# Substitutions in an antibody Fv directed at a mercuric resistance regulator

The target is the mercuric resistance operon regulatory protein from Alphaproteobacteria, possibly a single domain of it. The site is largely helical, with adjoining loops, and mixes charged, polar and hydrophobic side chains.

Target sequence: MRIGELADKSGVSRDTIRFYERNGLISSTTGESDTNNYRDYPDHNLELLGFFTKARDAGMSIADLRDIIETMNGSCDRSEAAQVIRNKIDDLKTRADQIARVVTFLEQSLENR

Starting Fv: VH: QVQLQQSGAELVKPGASVKLSCKASGYSFIDDLIYWVKQRPGQGLEWIGEILTDDGETNFNEKFKSKATLTVDKSSSTAYMQLSSLTSEDSAVYYCTRSFYFEYWGQGTLVTVSA VL: DIQMTQSPASLSVSVGETVTITCRASENVGNDLAWYQQKQGKSPQLLVYAASNLADGVPSRFSGSGSGTQYSLKINSLQSEDFGSYYCQHDDAKTTTFGGGTKLEIK

All structures and binding outcomes here are computed predictions, and none comes from an assay. Numbering is sequential along each chain, not an antibody scheme. Binder residues are labelled VH or VL, and unlabelled residues belong to the target.

## Round 1

The substitution is I to T at VH position 30, in CDR-H1. The starting design has no reliable pose, so the isoleucine's contacts are unknown.

With that design as the baseline, the substitution raises predicted affinity, and the variant becomes the current lead. VH T30 makes no persistent target contact, so contacts do not explain the gain.

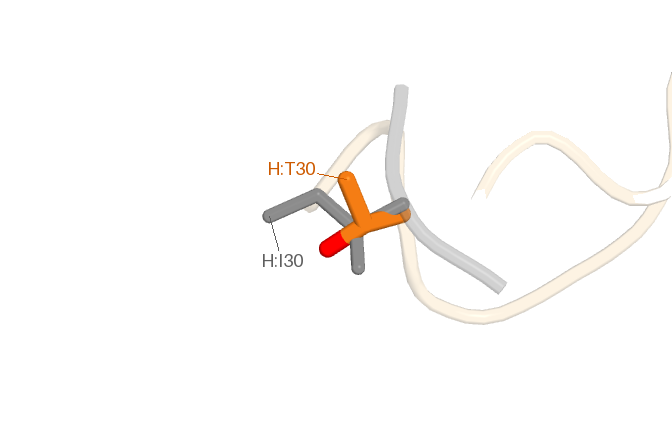
I to T at VH position 30, with no target residue near enough to draw; close-ups show old side chains in gray, new ones in orange and target residues in blue. The close-ups each come from a single predicted structure, whose polar contacts are dashed; some don't hold up in repeat predictions, and the text doesn't count them.

## Round 2

VH changes D to E at position 32 and L to E at 52, and VL changes T to F at 95. The aspartate hydrogen-bonds to S13 and lies against the like-charged D15, the leucine packs against F19 and I62, and the threonine grazes R22.

The predicted outcome is a large loss of affinity, and the lead stands. No reliable pose remains. A carboxylate facing hydrophobic F19 and I62 is a plausible cause, though not isolated.

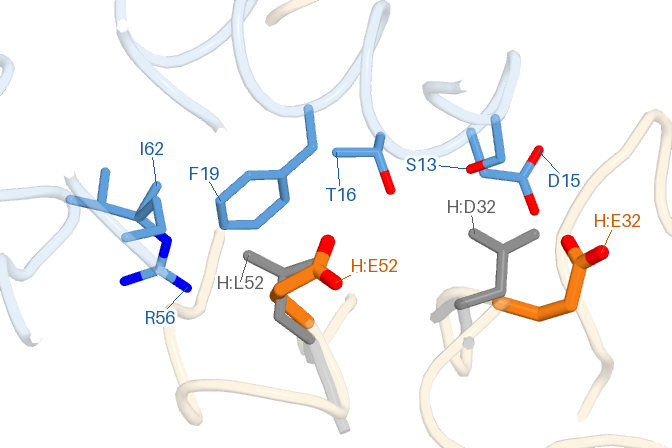
L to E at VH 52 and D to E at VH 32, overlaid on the earlier pose near S13, D15, F19 and I62.

## Round 3

VH changes D to R at position 31 and L to M at 52, and VL changes D to E at 91. VH D31 grazes S13 and T16, VH L52 contacts F19 and I62, and VL D91 forms salt bridges with R18 and R22, plus a backbone hydrogen bond to R18.

This binder is predicted to stick better than the current lead, and all three substitutions carry forward. VH R31 pairs with D57 while resting against the like-charged R56, and VH M52 keeps the hydrophobic contacts. VL E91 lies along R18 and R22, bridging to R22. Nearby, VH D54 gains a salt bridge to R56 and VH D55 engages I62. Better charge pairing around R56 and D57 may contribute.

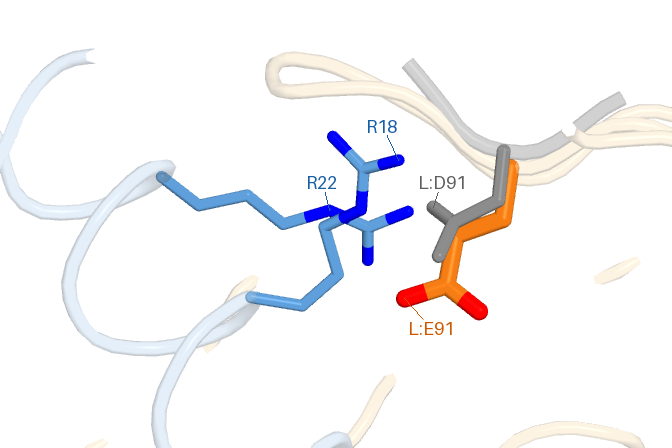
D to E at VL 91, beside R18 and R22.

## Round 4

VH changes D to R at position 32, and VL changes A to F at 93 and T to G at 95. The aspartate now has no lasting contact, the alanine touches E21, and the threonine makes a backbone hydrogen bond to R22.

The variant's predicted affinity sinks far below that of the lead, which is kept. VL F93 reaches E21 and R39, but VH R32 finds no partner and VL G95 only brushes R22. VH E50 also loses packing with R22, and VH F100 with R18. Glycine may loosen CDR-L3, or phenylalanine may displace it.

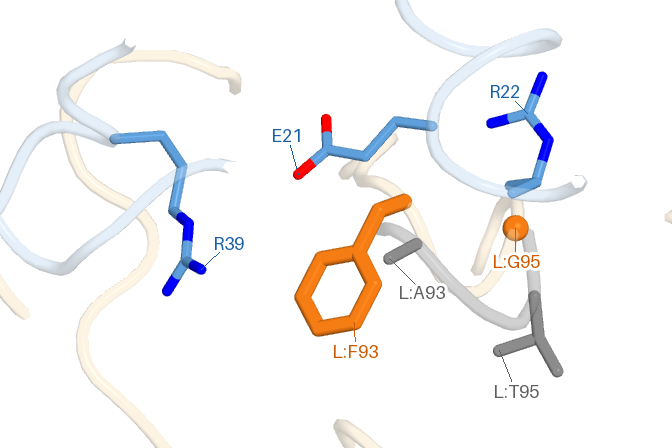
A to F at VL 93 and T to G at VL 95, with E21, R22 and R39.

## Round 5

VH changes D to N at position 55 and F to W at 100, and VL changes G to R at 30. The aspartate bridges to R56, contacts S61 and I62, and hydrogen-bonds to the I62 backbone. The phenylalanine lies against R14, D15 and R18, with a backbone hydrogen bond to D15, and the glycine grazes N37.

The main finding is a much weaker predicted interaction, so the lead stays. VH N55 retains only a hydrogen bond to R56, VH W100 packs against I3 and R14 instead, and VL R30 skims N37 and Y38. Losing the charge and the I62 contacts at VH 55 may account for part of the drop.

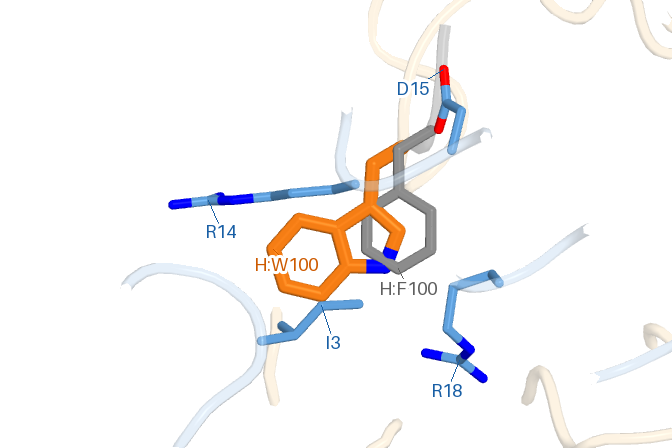
F to W at VH 100, among I3, R14, D15 and R18.

## Round 6

VH changes R to G at position 31, L to D at 33 and E to Y at 57. The arginine engages R56 and D57, and the leucine covers D15 and F19. The glutamate touches F19 and I62 and bridges to R66.

These substitutions produce far weaker predicted binding and are dropped. The model finds no dependable pose. An aspartate beside D15 and F19 would plausibly add repulsion and remove hydrophobic cover, while glycine cannot pair with D57.

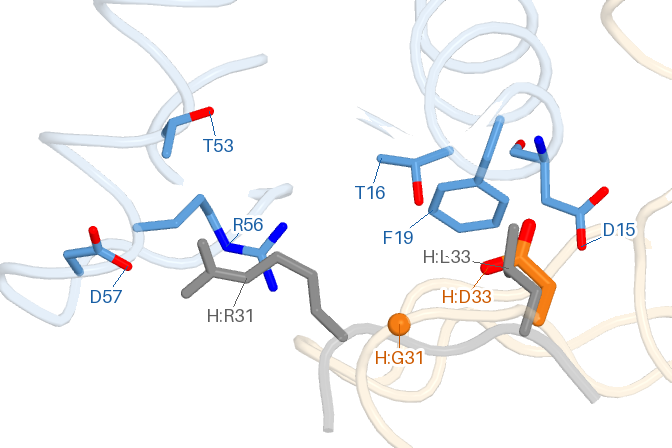
R to G at VH 31 and L to D at VH 33, overlaid on the earlier pose near D15, F19, R56 and D57.

## Round 7

VH changes L to N at position 33 and E to D at 57, and VL changes T to W at 96. The leucine contacts D15 and F19, the glutamate contacts F19, I62 and R66, and the threonine hydrogen-bonds to R22.

Against the current lead, the set sharply lowers predicted affinity and is discarded. The pose is again unresolved. Asparagine is uncharged, so if VH 33 is responsible, lost hydrophobic packing would fit both this round and round 6.

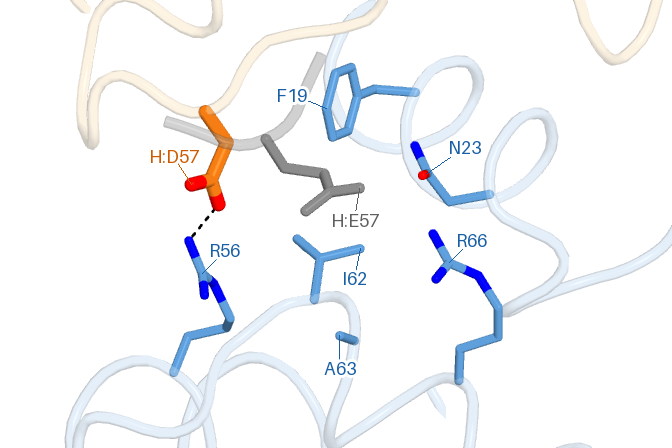
E to D at VH 57, with F19, I62 and R66.

## Round 8

VH changes D to A at position 54 and F to D at 100, and VL changes N to S at 31. The aspartate bridges to R56, the phenylalanine contacts R14, D15 and R18, and the asparagine hydrogen-bonds to N37 and Y38.

The predicted outcome is essentially no change in affinity, and the lead is retained. VH A54 only grazes R56, and VL S31 has no stable contact. VH D100 bridges to R14 despite nearby D15, and VH Y101 also engages R14. These gains may offset the losses.

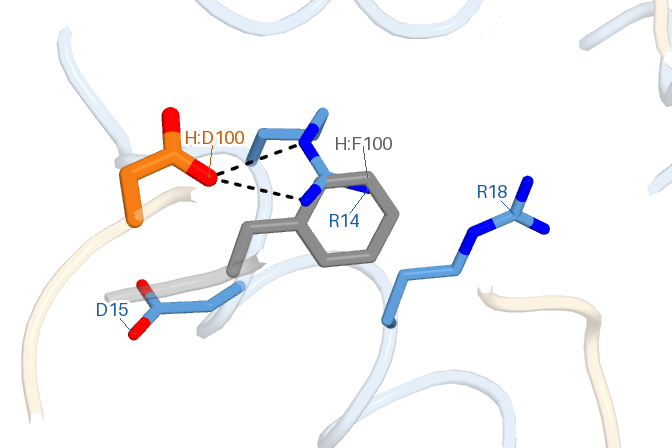
F to D at VH 100, beside R14, D15 and R18.

## Round 9

VH changes N to Q at position 59 and Y to R at 101, and VL changes T to E at 96. The asparagine touches F19, the tyrosine has no steady partner, and the threonine hydrogen-bonds to R22.

This binder is expected to stick about as well as the lead and is not adopted. VH Q59 adds contact with R22 and a hydrogen bond to N23, VL E96 bridges to R22, and VH R101 stays unengaged. The new polar bonds may only repay the cost of shedding water.

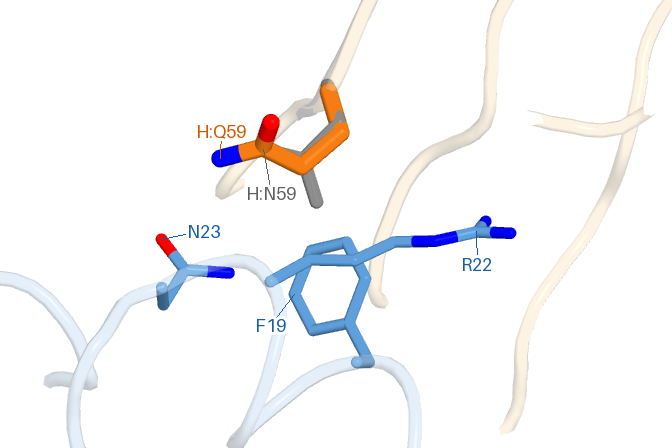
N to Q at VH 59, with F19, R22 and N23.

## Round 10

The substitution is E to A at VH position 57, where glutamate contacts F19 and I62 and bridges to R66.

Predicted affinity stays about level, and the lead is unchanged. Alanine keeps both hydrophobic contacts, suggesting that the R66 salt bridge contributes little.

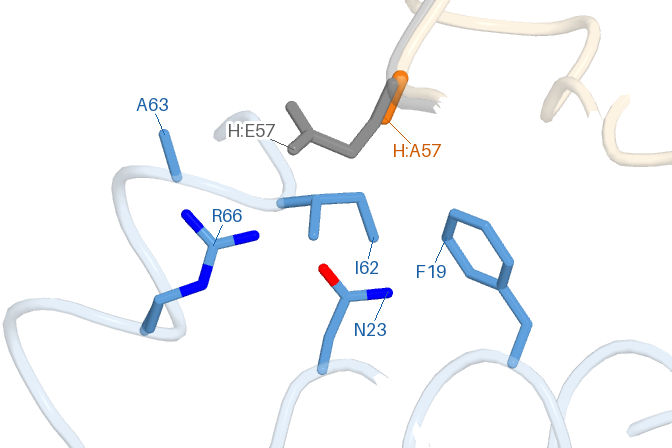
E to A at VH 57, near F19, I62 and R66.

## Round 11

VH changes R to N at position 31, G to D at 56 and E to A at 57. The arginine engages R56 and D57, the glycine has no lasting contact, and the glutamate contacts F19, I62 and R66.

The combination weakens the predicted interaction and is set aside. VH N31 merely brushes T16, VH D56 finds no partner, and VH A57 packs as in round 10. Since that alanine alone is neutral, the likelier causes are the lost D57 salt bridge or loop strain from replacing glycine.

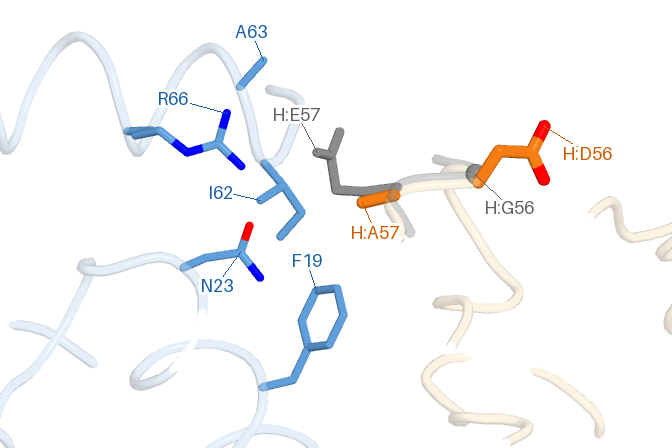
E to A at VH 57 and G to D at VH 56, near F19, I62 and R66.

## Round 12

The substitution is S to G at VH position 99, where serine grazes D15.

It produces essentially unaltered predicted binding, so the lead remains. Glycine grazes D15 too, suggesting that the hydroxyl adds little.

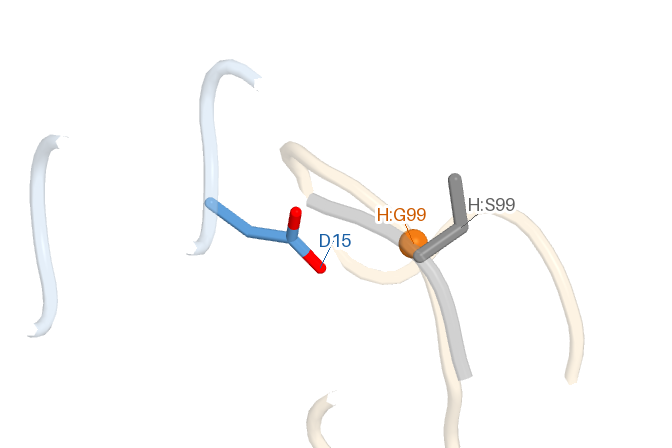
S to G at VH 99, beside D15.

## Round 13

VH changes L to Y at position 33 and D to L at 55, and VL changes T to A at 95. The leucine covers D15 and F19, the aspartate engages R56, S61 and I62, and the threonine makes a backbone hydrogen bond to R22.

Relative to the lead, these substitutions greatly lower predicted affinity and are not kept. No credible pose emerges. Tyrosine may be too bulky at VH 33, and leucine at VH 55 cannot supply the aspartate's polar bonds.

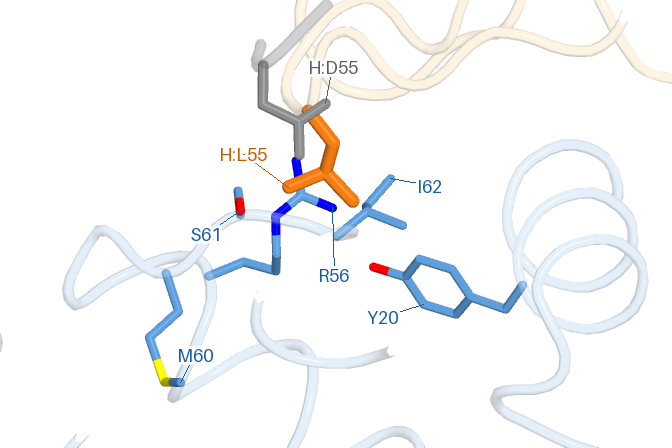
D to L at VH 55, overlaid on the earlier pose near R56, S61 and I62.

## Round 14

VH changes E to A at position 57 and S to G at 99, and VL changes T to F at 96. The glutamate contacts F19, I62 and R66, the serine grazes D15, and the threonine hydrogen-bonds to R22.

The predicted outcome is a gain of affinity, and this variant becomes the current lead. VL F96 packs against R22, VH A57 touches I62, VH G99 still grazes D15, and VH F100 gains contact with I3. Both VH substitutions are neutral singly, which points toward a favorable aromatic contact with arginine. However, the phenylalanine is not tested alone, and the larger tryptophan belongs to a variant that fares poorly in round 7.

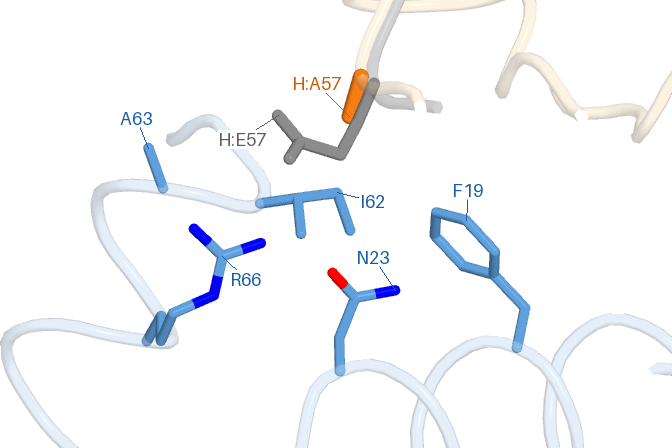
E to A at VH 57, with F19, N23, I62 and R66.

## Round 15

The substitution is M to Q at VH position 52, where methionine packs against F19.

This binder is predicted to stick worse than the lead, which is retained. Glutamine still touches F19 and adds a hydrogen bond to R56. A polar amide probably suits the aromatic ring less well than methionine or leucine, consistent with the glutamate variant of round 2.

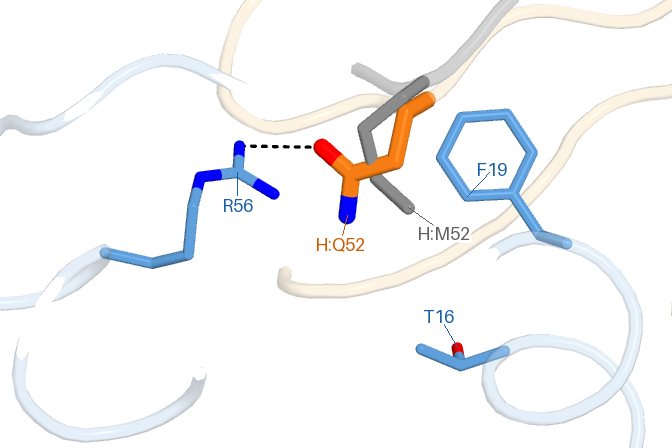
M to Q at VH 52, with T16, F19 and R56.

## What the predictions favor

The best design is that of round 14, carrying the substitutions of rounds 1, 3 and 14. Its predicted binding is far better than the start's, and its interface is modelled with moderate confidence.

Final Fv: VH: QVQLQQSGAELVKPGASVKLSCKASGYSFTRDLIYWVKQRPGQGLEWIGEIMTDDGATNFNEKFKSKATLTVDKSSSTAYMQLSSLTSEDSAVYYCTRGFYFEYWGQGTLVTVSA VL: DIQMTQSPASLSVSVGETVTITCRASENVGNDLAWYQQKQGKSPQLLVYAASNLADGVPSRFSGSGSGTQYSLKINSLQSEDFGSYYCQHEDAKTFTFGGGTKLEIK

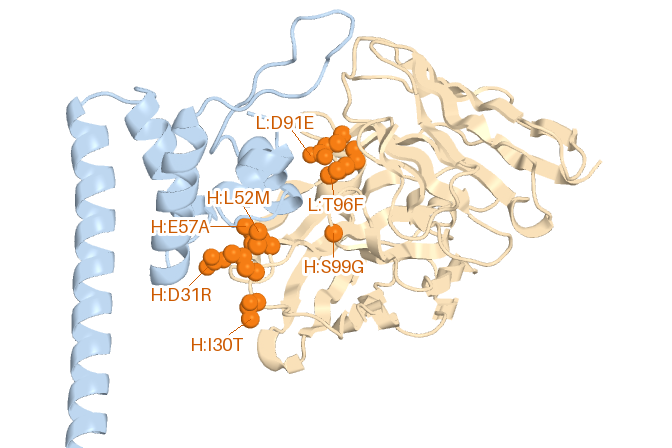
The final complex, with the target in pale blue, the binder in pale orange and side chains that differ from the start as orange spheres.

The predictions favor hydrophobic cover for F19, from leucine at VH 33 and methionine or leucine at VH 52. Alanine suffices at VH 57, beside I62, and phenylalanine at VH 100 spans I3, R14, D15 and R18.

Around this patch, they favor complementary charges. VH R31 pairs with D57, VH D54 and VH D55 with R56, VH E50 and VL E91 with R22, and VL D32 with R18 and R39. Phenylalanine at VL 96 adds packing against R22.

The clearest thing to avoid is a polar residue at VH 52. Replacing VH R31, VH L33, VH D55 or VL T95 also accompanies predicted losses each time, although always alongside other substitutions. Extra polar bonds alone do not reliably help, least of all at the expense of hydrophobic cover for F19.